The target was a DUF3293 domain-containing protein from Acetobacteraceae.

Target sequence: MTSPLVAAYRRSTYEAAGAAARIGRRSAAVDALLARLGVWEGGFVTAWNPYSRPMPRGWNDRMLARLRETARRLPLVEGKGGAKGWQERHLLVGGDPRRIAVLAHRFRQVAIVAVRRGQAARLVMLRPQCPSGNRSSDLNRL

Starting minibinder: QIFFFLFEDSEEDFKEFLELLRDFLDDPDFGYSREDVEKFAKMFREQMKRNPEYKKYVDKDLLKRFKKLIKSQ

All structures, and every rise or fall in binding, were computed predictions that no measurement confirmed.

## Candidate 1: Phe5→Lys

Phe5→Lys left predicted affinity about where it was. The starting binder could not be placed reliably on the target, and the new lysine, in its N-terminal loop, only grazed target Tyr51 and Ser52. The starting design remained the baseline.

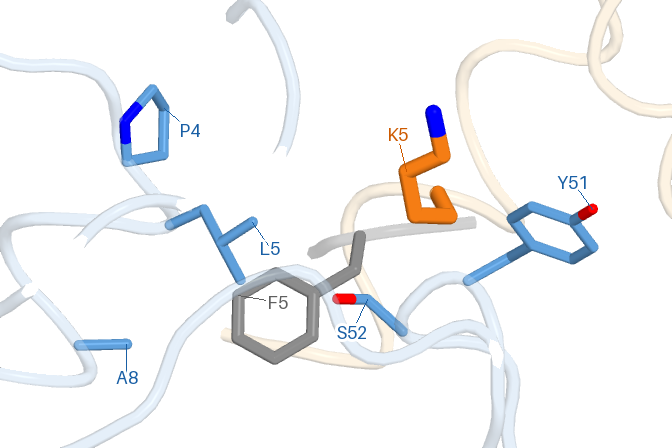
Phe5→Lys near target Tyr51 and Ser52, with the old side chain in gray, the new one in orange and target residues in blue. Only one of the repeated predictions is pictured each time, with dashes for its possible hydrogen bonds; the text counts only contacts that most of the models share.

## Candidate 2: Phe3→Asn + Phe5→Tyr

Phe3→Asn + Phe5→Tyr made no real difference to predicted binding. Both mutations made the same loop more polar, but the binder still lacked a dependable position on the target. Neither was kept.

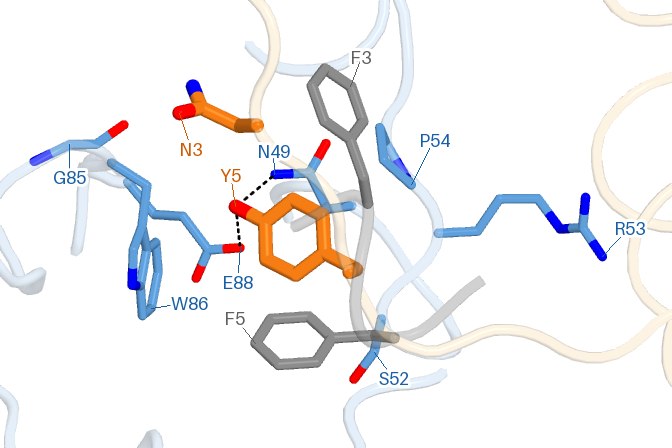
Phe3→Asn + Phe5→Tyr near target Ser52, Pro54 and Trp86, with the old binder overlaid on the new pose.

## Candidate 3: Ile2→Pro

With Ile2→Pro, the binder was predicted to bind more tightly. It now settled into a defined position, with the proline against target Ala8 and Tyr9, on a helix, and Trp86, on a strand. Proline stiffens a backbone and its ring sits well against aromatic side chains, either of which may have anchored the loop. This became the baseline.

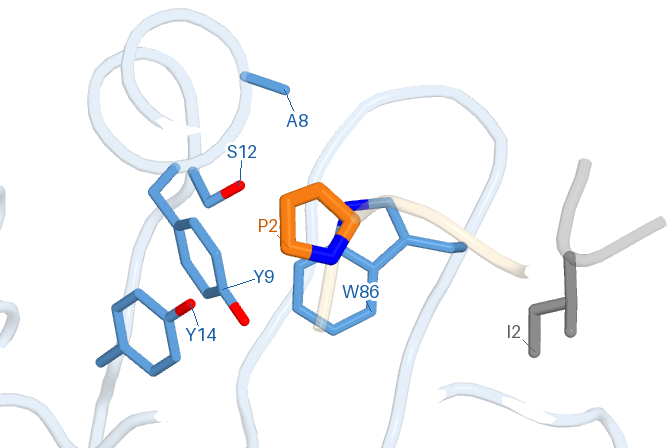
Ile2→Pro beside target Ala8, Tyr9 and Trp86, with the old binder overlaid on the new pose.

## Candidate 4: Phe5→Tyr + Glu19→Leu + Phe40→Tyr

Predicted affinity fell sharply with Phe5→Tyr + Glu19→Leu + Phe40→Tyr, and the binder lost its defined position. Glu19, on its first helix, had formed a hydrogen bond to target Tyr51 and a salt bridge with Arg108; leucine can make neither. Phe40, on the second helix, had rested against target Met55, Pro56 and Trp59, a nonpolar patch where a hydroxyl might fit poorly. Phe5 had made only light contact. The blame could not be divided, and the baseline stood.

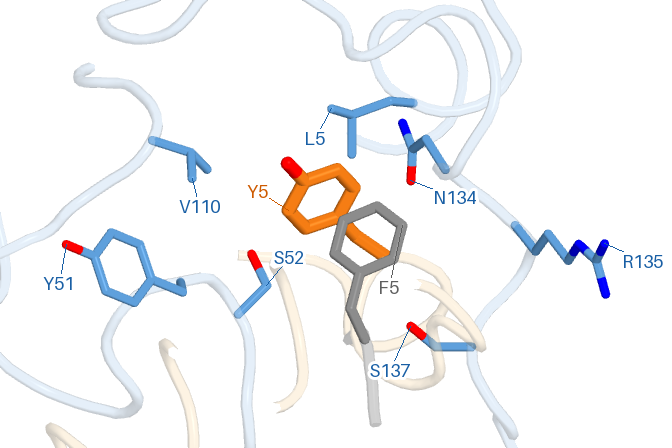
Phe5→Tyr with target Leu5, Tyr51 and Ser52.

## Candidate 5: Phe5→Asn

Phe5→Asn was expected to neither help nor hurt. The phenylalanine had skimmed the target loop from Tyr51 to Pro54, while asparagine found no lasting partner. Elsewhere, binder Leu6 met target Leu5, and the backbone of binder Asp29 formed a hydrogen bond with Arg62. Position 5 seemed to matter little, and the mutation was dropped.

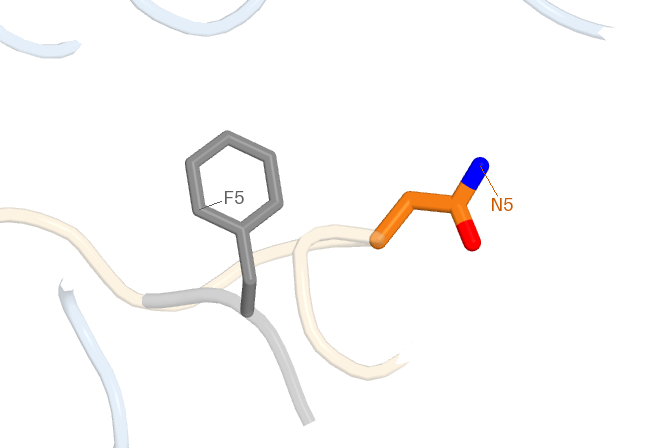
Phe5→Asn, with the old binder overlaid on the new pose and no target residue near enough to draw.

## Candidate 6: Glu16→Arg + Leu20→Pro + Phe40→Tyr

Glu16→Arg + Leu20→Pro + Phe40→Tyr was predicted to bind far more weakly, and no reliable arrangement remained. Binder Glu16 had leaned on target Tyr51, and Leu20 had nestled among Pro50, Tyr51, Met55 and Trp59. Proline in mid-helix breaks backbone hydrogen bonding, so it was a likely culprit, though Phe40 had again been altered too. The baseline was unchanged.

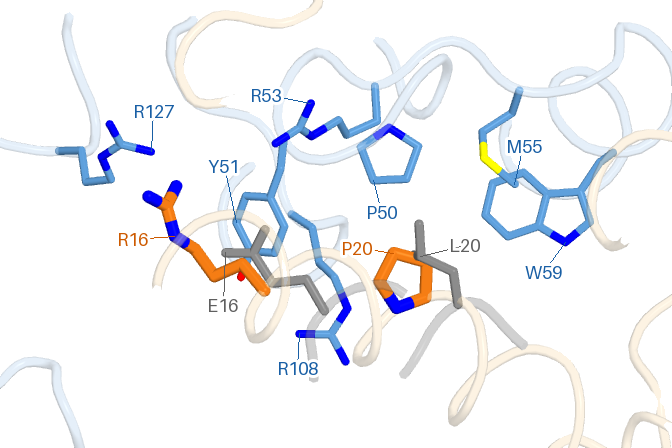
Leu20→Pro and Glu16→Arg near target Pro50, Tyr51, Met55 and Trp59.

## Candidate 7: Phe3→Pro

Predicted affinity held roughly steady with Phe3→Pro. The phenylalanine had brushed target Leu5 and Ser52, whereas the proline lay against Trp86, and binder Gln1 picked up target Val110. The extra packing brought no clear benefit, so Phe3 stayed.

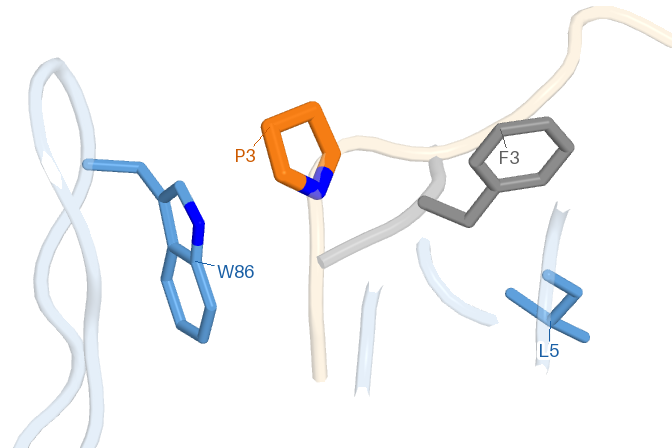
Phe3→Pro with target Leu5 and Trp86.

## Candidate 8: Glu12→Gln + Gly31→Lys + Met43→Phe

Glu12→Gln + Gly31→Lys + Met43→Phe was expected to hurt binding, and the binder's placement became uncertain. The original residues had sat at the fringe: Glu12 by target Arg135, Gly31 by Arg62, and Met43 by Pro54 and Met55. Such light contacts did not explain the loss, although removing an acid and adding a base near target arginines could have been unfavorable. None was carried forward.

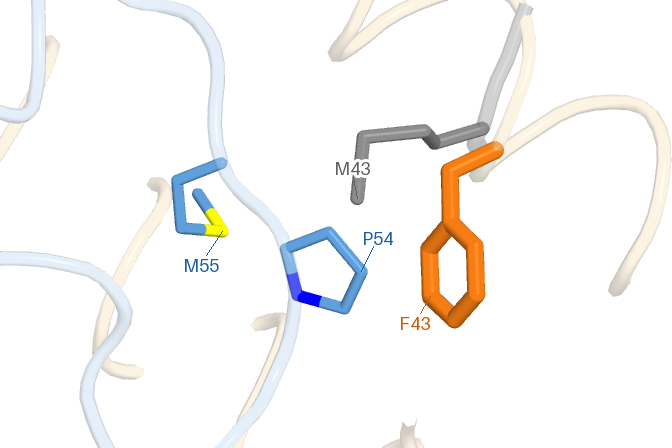
Met43→Phe near target Pro54 and Met55, with the variant overlaid on the baseline's pose.

## Candidate 9: Glu12→Phe + Glu16→Asn + Glu19→Pro

A large drop in predicted affinity followed Glu12→Phe + Glu16→Asn + Glu19→Pro, leaving no trustworthy model of the complex. The first helix lost acids that had faced target Arg135, Tyr51 and Arg108, and took on a proline that could distort it. As in candidate 4, Glu19's hydrogen bond and salt bridge were gone, which suggested, without proving, that they mattered. The baseline stayed.

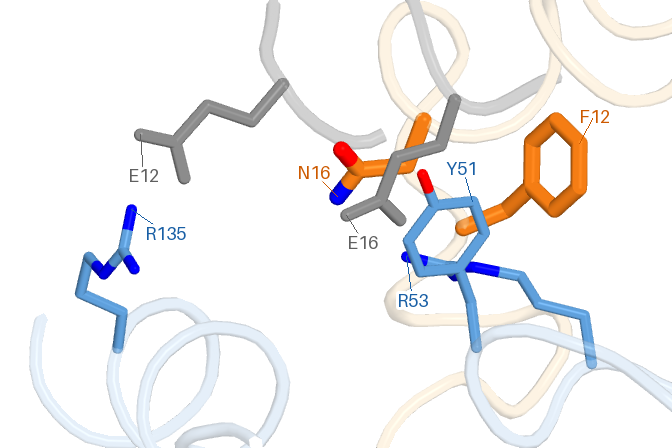
Glu16→Asn and Glu12→Phe near target Tyr51, Arg53 and Arg135, with the variant overlaid on the baseline's pose.

## Candidate 10: Gln1→Asn + Glu16→Asn + Lys39→Ser

Gln1→Asn + Glu16→Asn + Lys39→Ser was predicted to bind about as well as the baseline. Binder Gln1 had hydrogen-bonded to target Glu88 and the backbone of Trp48 and Asn49; the shorter asparagine simply lay against Trp86. Asn16 still met target Tyr51, while Ser39 kept only a trace of lysine's contact with Pro56.

As the binder repositioned, its Pro2 left target Ala8 and Tyr9, and its Met43 pressed against Met55. The set was not adopted, but it suggested that Asn16 alone had not caused candidate 9's decline.

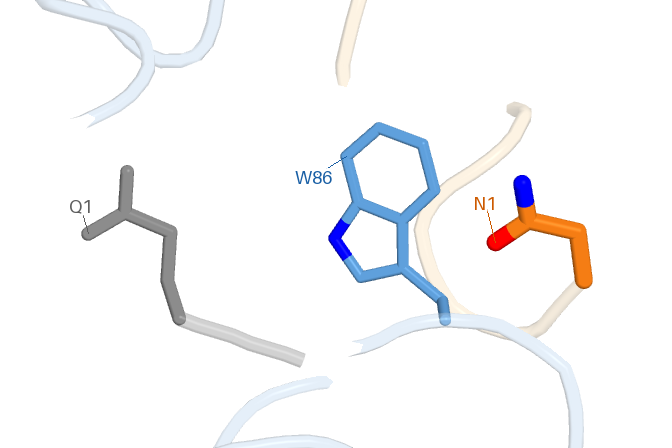
Gln1→Asn beside target Trp86, with the old binder overlaid on the new pose.

## Candidate 11: Phe4→Gln + Glu16→Arg + Phe30→Val

Predicted affinity rose with Phe4→Gln + Glu16→Arg + Phe30→Val. The long arginine kept the contact with target Tyr51 and also reached Pro131. Gln4 gave up phenylalanine's faint touch on target Ser52 and Arg53, and Val30 edged toward Arg62 from a loop position that had lacked a partner.

The binder also moved: its Phe3 gained target Ser52 and Trp86, its Phe5 gained Pro4, and its Pro2 lost Trp86. No single mutation could take the credit, though Arg16 now looked an unlikely cause of candidate 6's drop. All three entered the baseline.

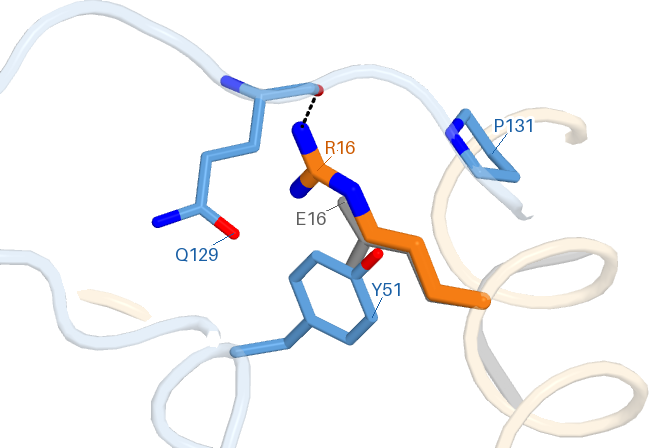
Glu16→Arg with target Tyr51, Gln129 and Pro131, with the old binder overlaid on the new pose.

## Candidate 12: Gln1→Ala + Phe3→Leu + Tyr32→Glu

Gln1→Ala + Phe3→Leu + Tyr32→Glu was expected to help, although each mutation gave up contacts. Ala1 lost glutamine's side-chain hydrogen bonds but stayed against target Ser52 and kept its backbone bond to Glu88. Leu3 retained target Asn49 and Pro54 while releasing Ser52 and Trp86. Glu32 abandoned tyrosine's contacts with target Trp59 and Arg62.

The benefit may have come from how the binder resettled. Its Pro2 regained target Trp86, Leu20 traded Arg108 for Arg53, and Phe24 reached Pro56, though Leu6 let go of Leu5 and Ser52. This became the baseline.

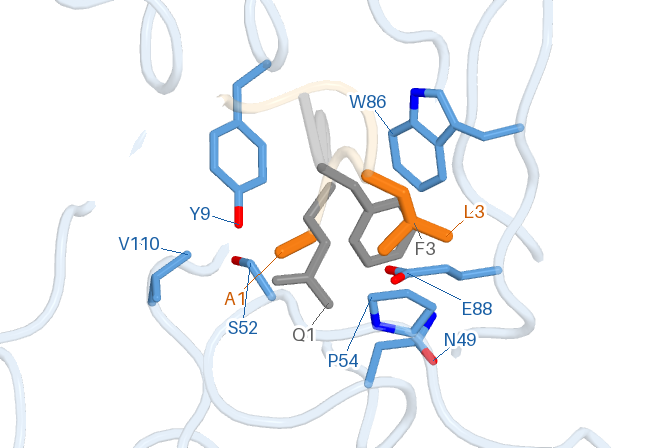
Gln1→Ala and Phe3→Leu among target Asn49, Ser52, Pro54, Trp86 and Glu88.

## Candidate 13: Lys15→Leu

Lys15→Leu had little effect on predicted affinity. On the first helix, leucine kept lysine's contact with target Pro131 and added Arg135. Meanwhile, binder Glu19 lost its packing against target Arg108, and Met43 lost Pro54. The changes may have canceled out, and Lys15 was retained.

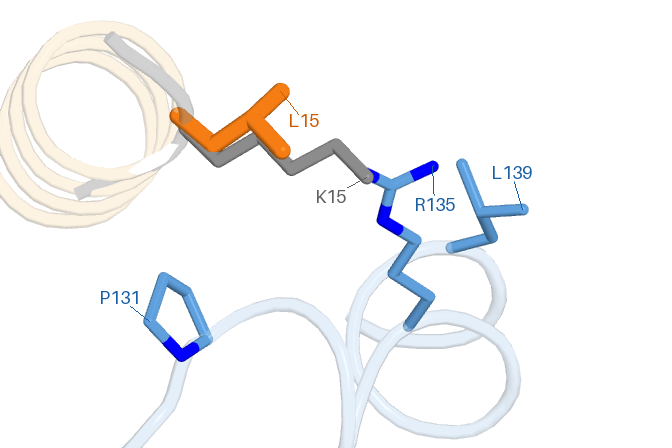
Lys15→Leu with target Pro131, Arg135 and Leu139.

## Candidate 14: Leu3→Pro

With Leu3→Pro, the binder was predicted to bind much more weakly. Locally the change looked attractive: proline kept target Pro54 and exchanged Asn49 for Trp86. The backbone of binder Ala1 gained hydrogen bonds to target Trp48 and Gln109, and that of Pro2 gained one to Ser52.

But the binder moved, separating its Phe24 from target Pro56, Asp27 from Trp59, and Asp29 from Arg62. Those distant losses may have outweighed the local gains. The baseline kept Leu3.

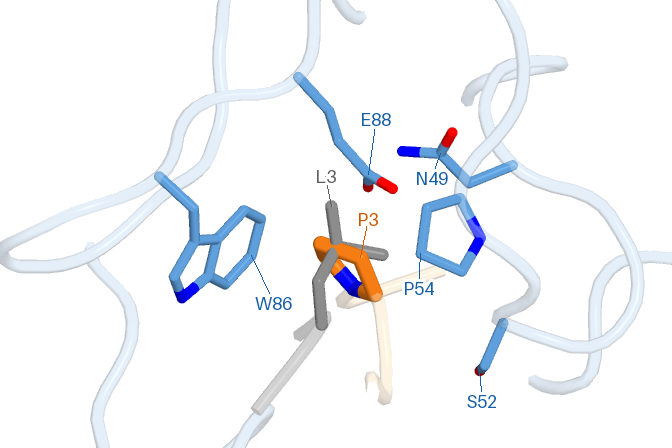
Leu3→Pro among target Asn49, Ser52, Pro54 and Trp86.

## Candidate 15: Ala1→Gly + Phe24→Tyr + Tyr54→Phe

Ala1→Gly + Phe24→Tyr + Tyr54→Phe was expected to hurt considerably. Gly1 preserved the backbone bond to target Glu88 but lost Ser52. Binder Phe24 had lain across target Met55, Pro56 and Trp59, whereas tyrosine only skimmed Trp59, perhaps because its hydroxyl suited that nonpolar patch poorly. Binder position 54, on the third helix, had no stable contact either way.

In the altered arrangement, binder Asp13 also lost a backbone hydrogen bond to target Arg53, and Met43 left Pro54. The set was discarded.

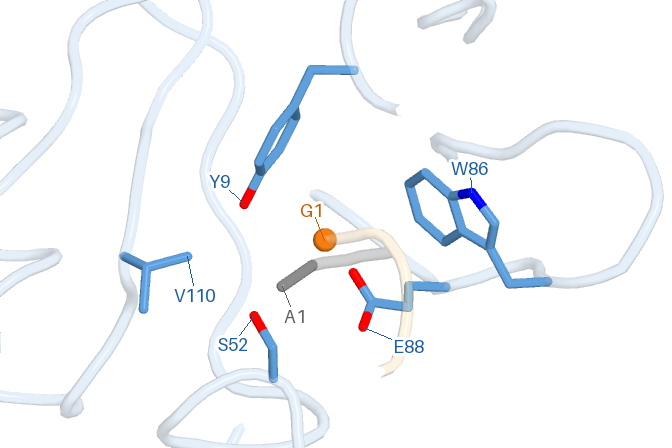
Ala1→Gly near target Ser52, Trp86 and Glu88.

## Candidate 16: Leu3→Pro + Ser10→Thr

Leu3→Pro + Ser10→Thr raised predicted affinity. Pro3 again sat against target Pro54 and Trp86, and the backbone hydrogen bonds to Trp48, Gln109 and Ser52 reappeared. This time the binder stayed in place, without the distant losses.

Thr10 was the only difference from candidate 14, yet neither it nor serine engaged the target steadily, so its contacts could not explain the reversal. It may have influenced the shape of the binder's loop. Both mutations were kept.

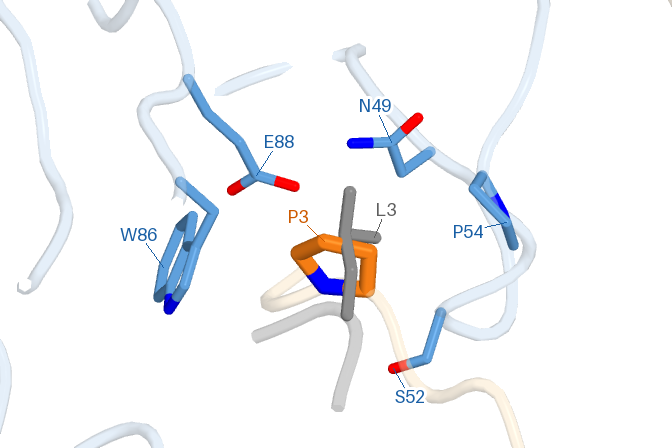
Leu3→Pro with target Ser52, Pro54, Trp86 and Glu88.

## What the predictions favored

Candidate 16 was the best design overall, with a confidently modelled interface and a predicted affinity far above the starting binder's. It carried Gln1→Ala + Ile2→Pro + Phe3→Pro + Phe4→Gln + Ser10→Thr + Glu16→Arg + Phe30→Val + Tyr32→Glu.

Final sequence: APPQFLFEDTEEDFKRFLELLRDFLDDPDVGESREDVEKFAKMFREQMKRNPEYKKYVDKDLLKRFKKLIKSQ

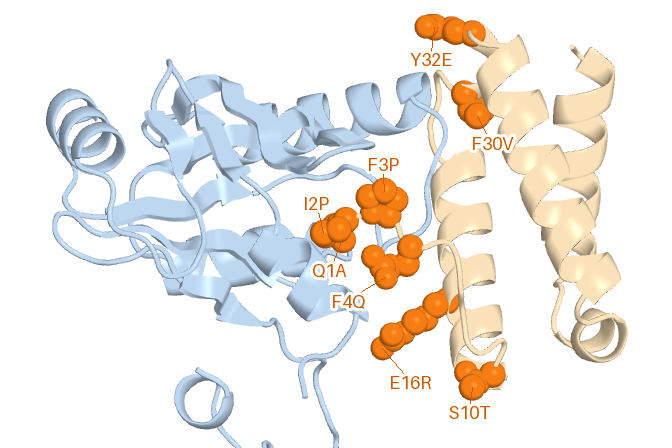
The final complex, with the target in pale blue, the binder in pale orange and side chains changed from the start as orange spheres.

The predictions favored a compact, stiff N-terminus on the binder. Pro2, the clearest single gain, sat against target Leu5, Ala8, Tyr9 and Trp86. The backbones of Ala1, Pro2 and Gln4 supplied hydrogen bonds to target Trp48, Ser52, Glu88 and Gln109. Proline at position 3 was favored only alongside Thr10.

At the center, they favored nonpolar side chains at binder Leu20, Phe24 and Phe40, covering target Pro50, Tyr51, Met55, Pro56 and Trp59. Around these, the model paired binder acids with target arginines: Glu19 and Asp23 with Arg108, Asp27 with Arg62 and Arg66, and Asp36 with Arg62. Of those acids, only Glu19 was varied. Binder positions 5, 15 and 16 appeared more tolerant.

The predictions argued against proline within the first helix, replacing Glu19, and tyrosine at positions 24 or 40, though each was tried only alongside other mutations. They also disfavored tightening the N-terminus at the cost of the binder's hold on target Pro56, Trp59 and Arg62.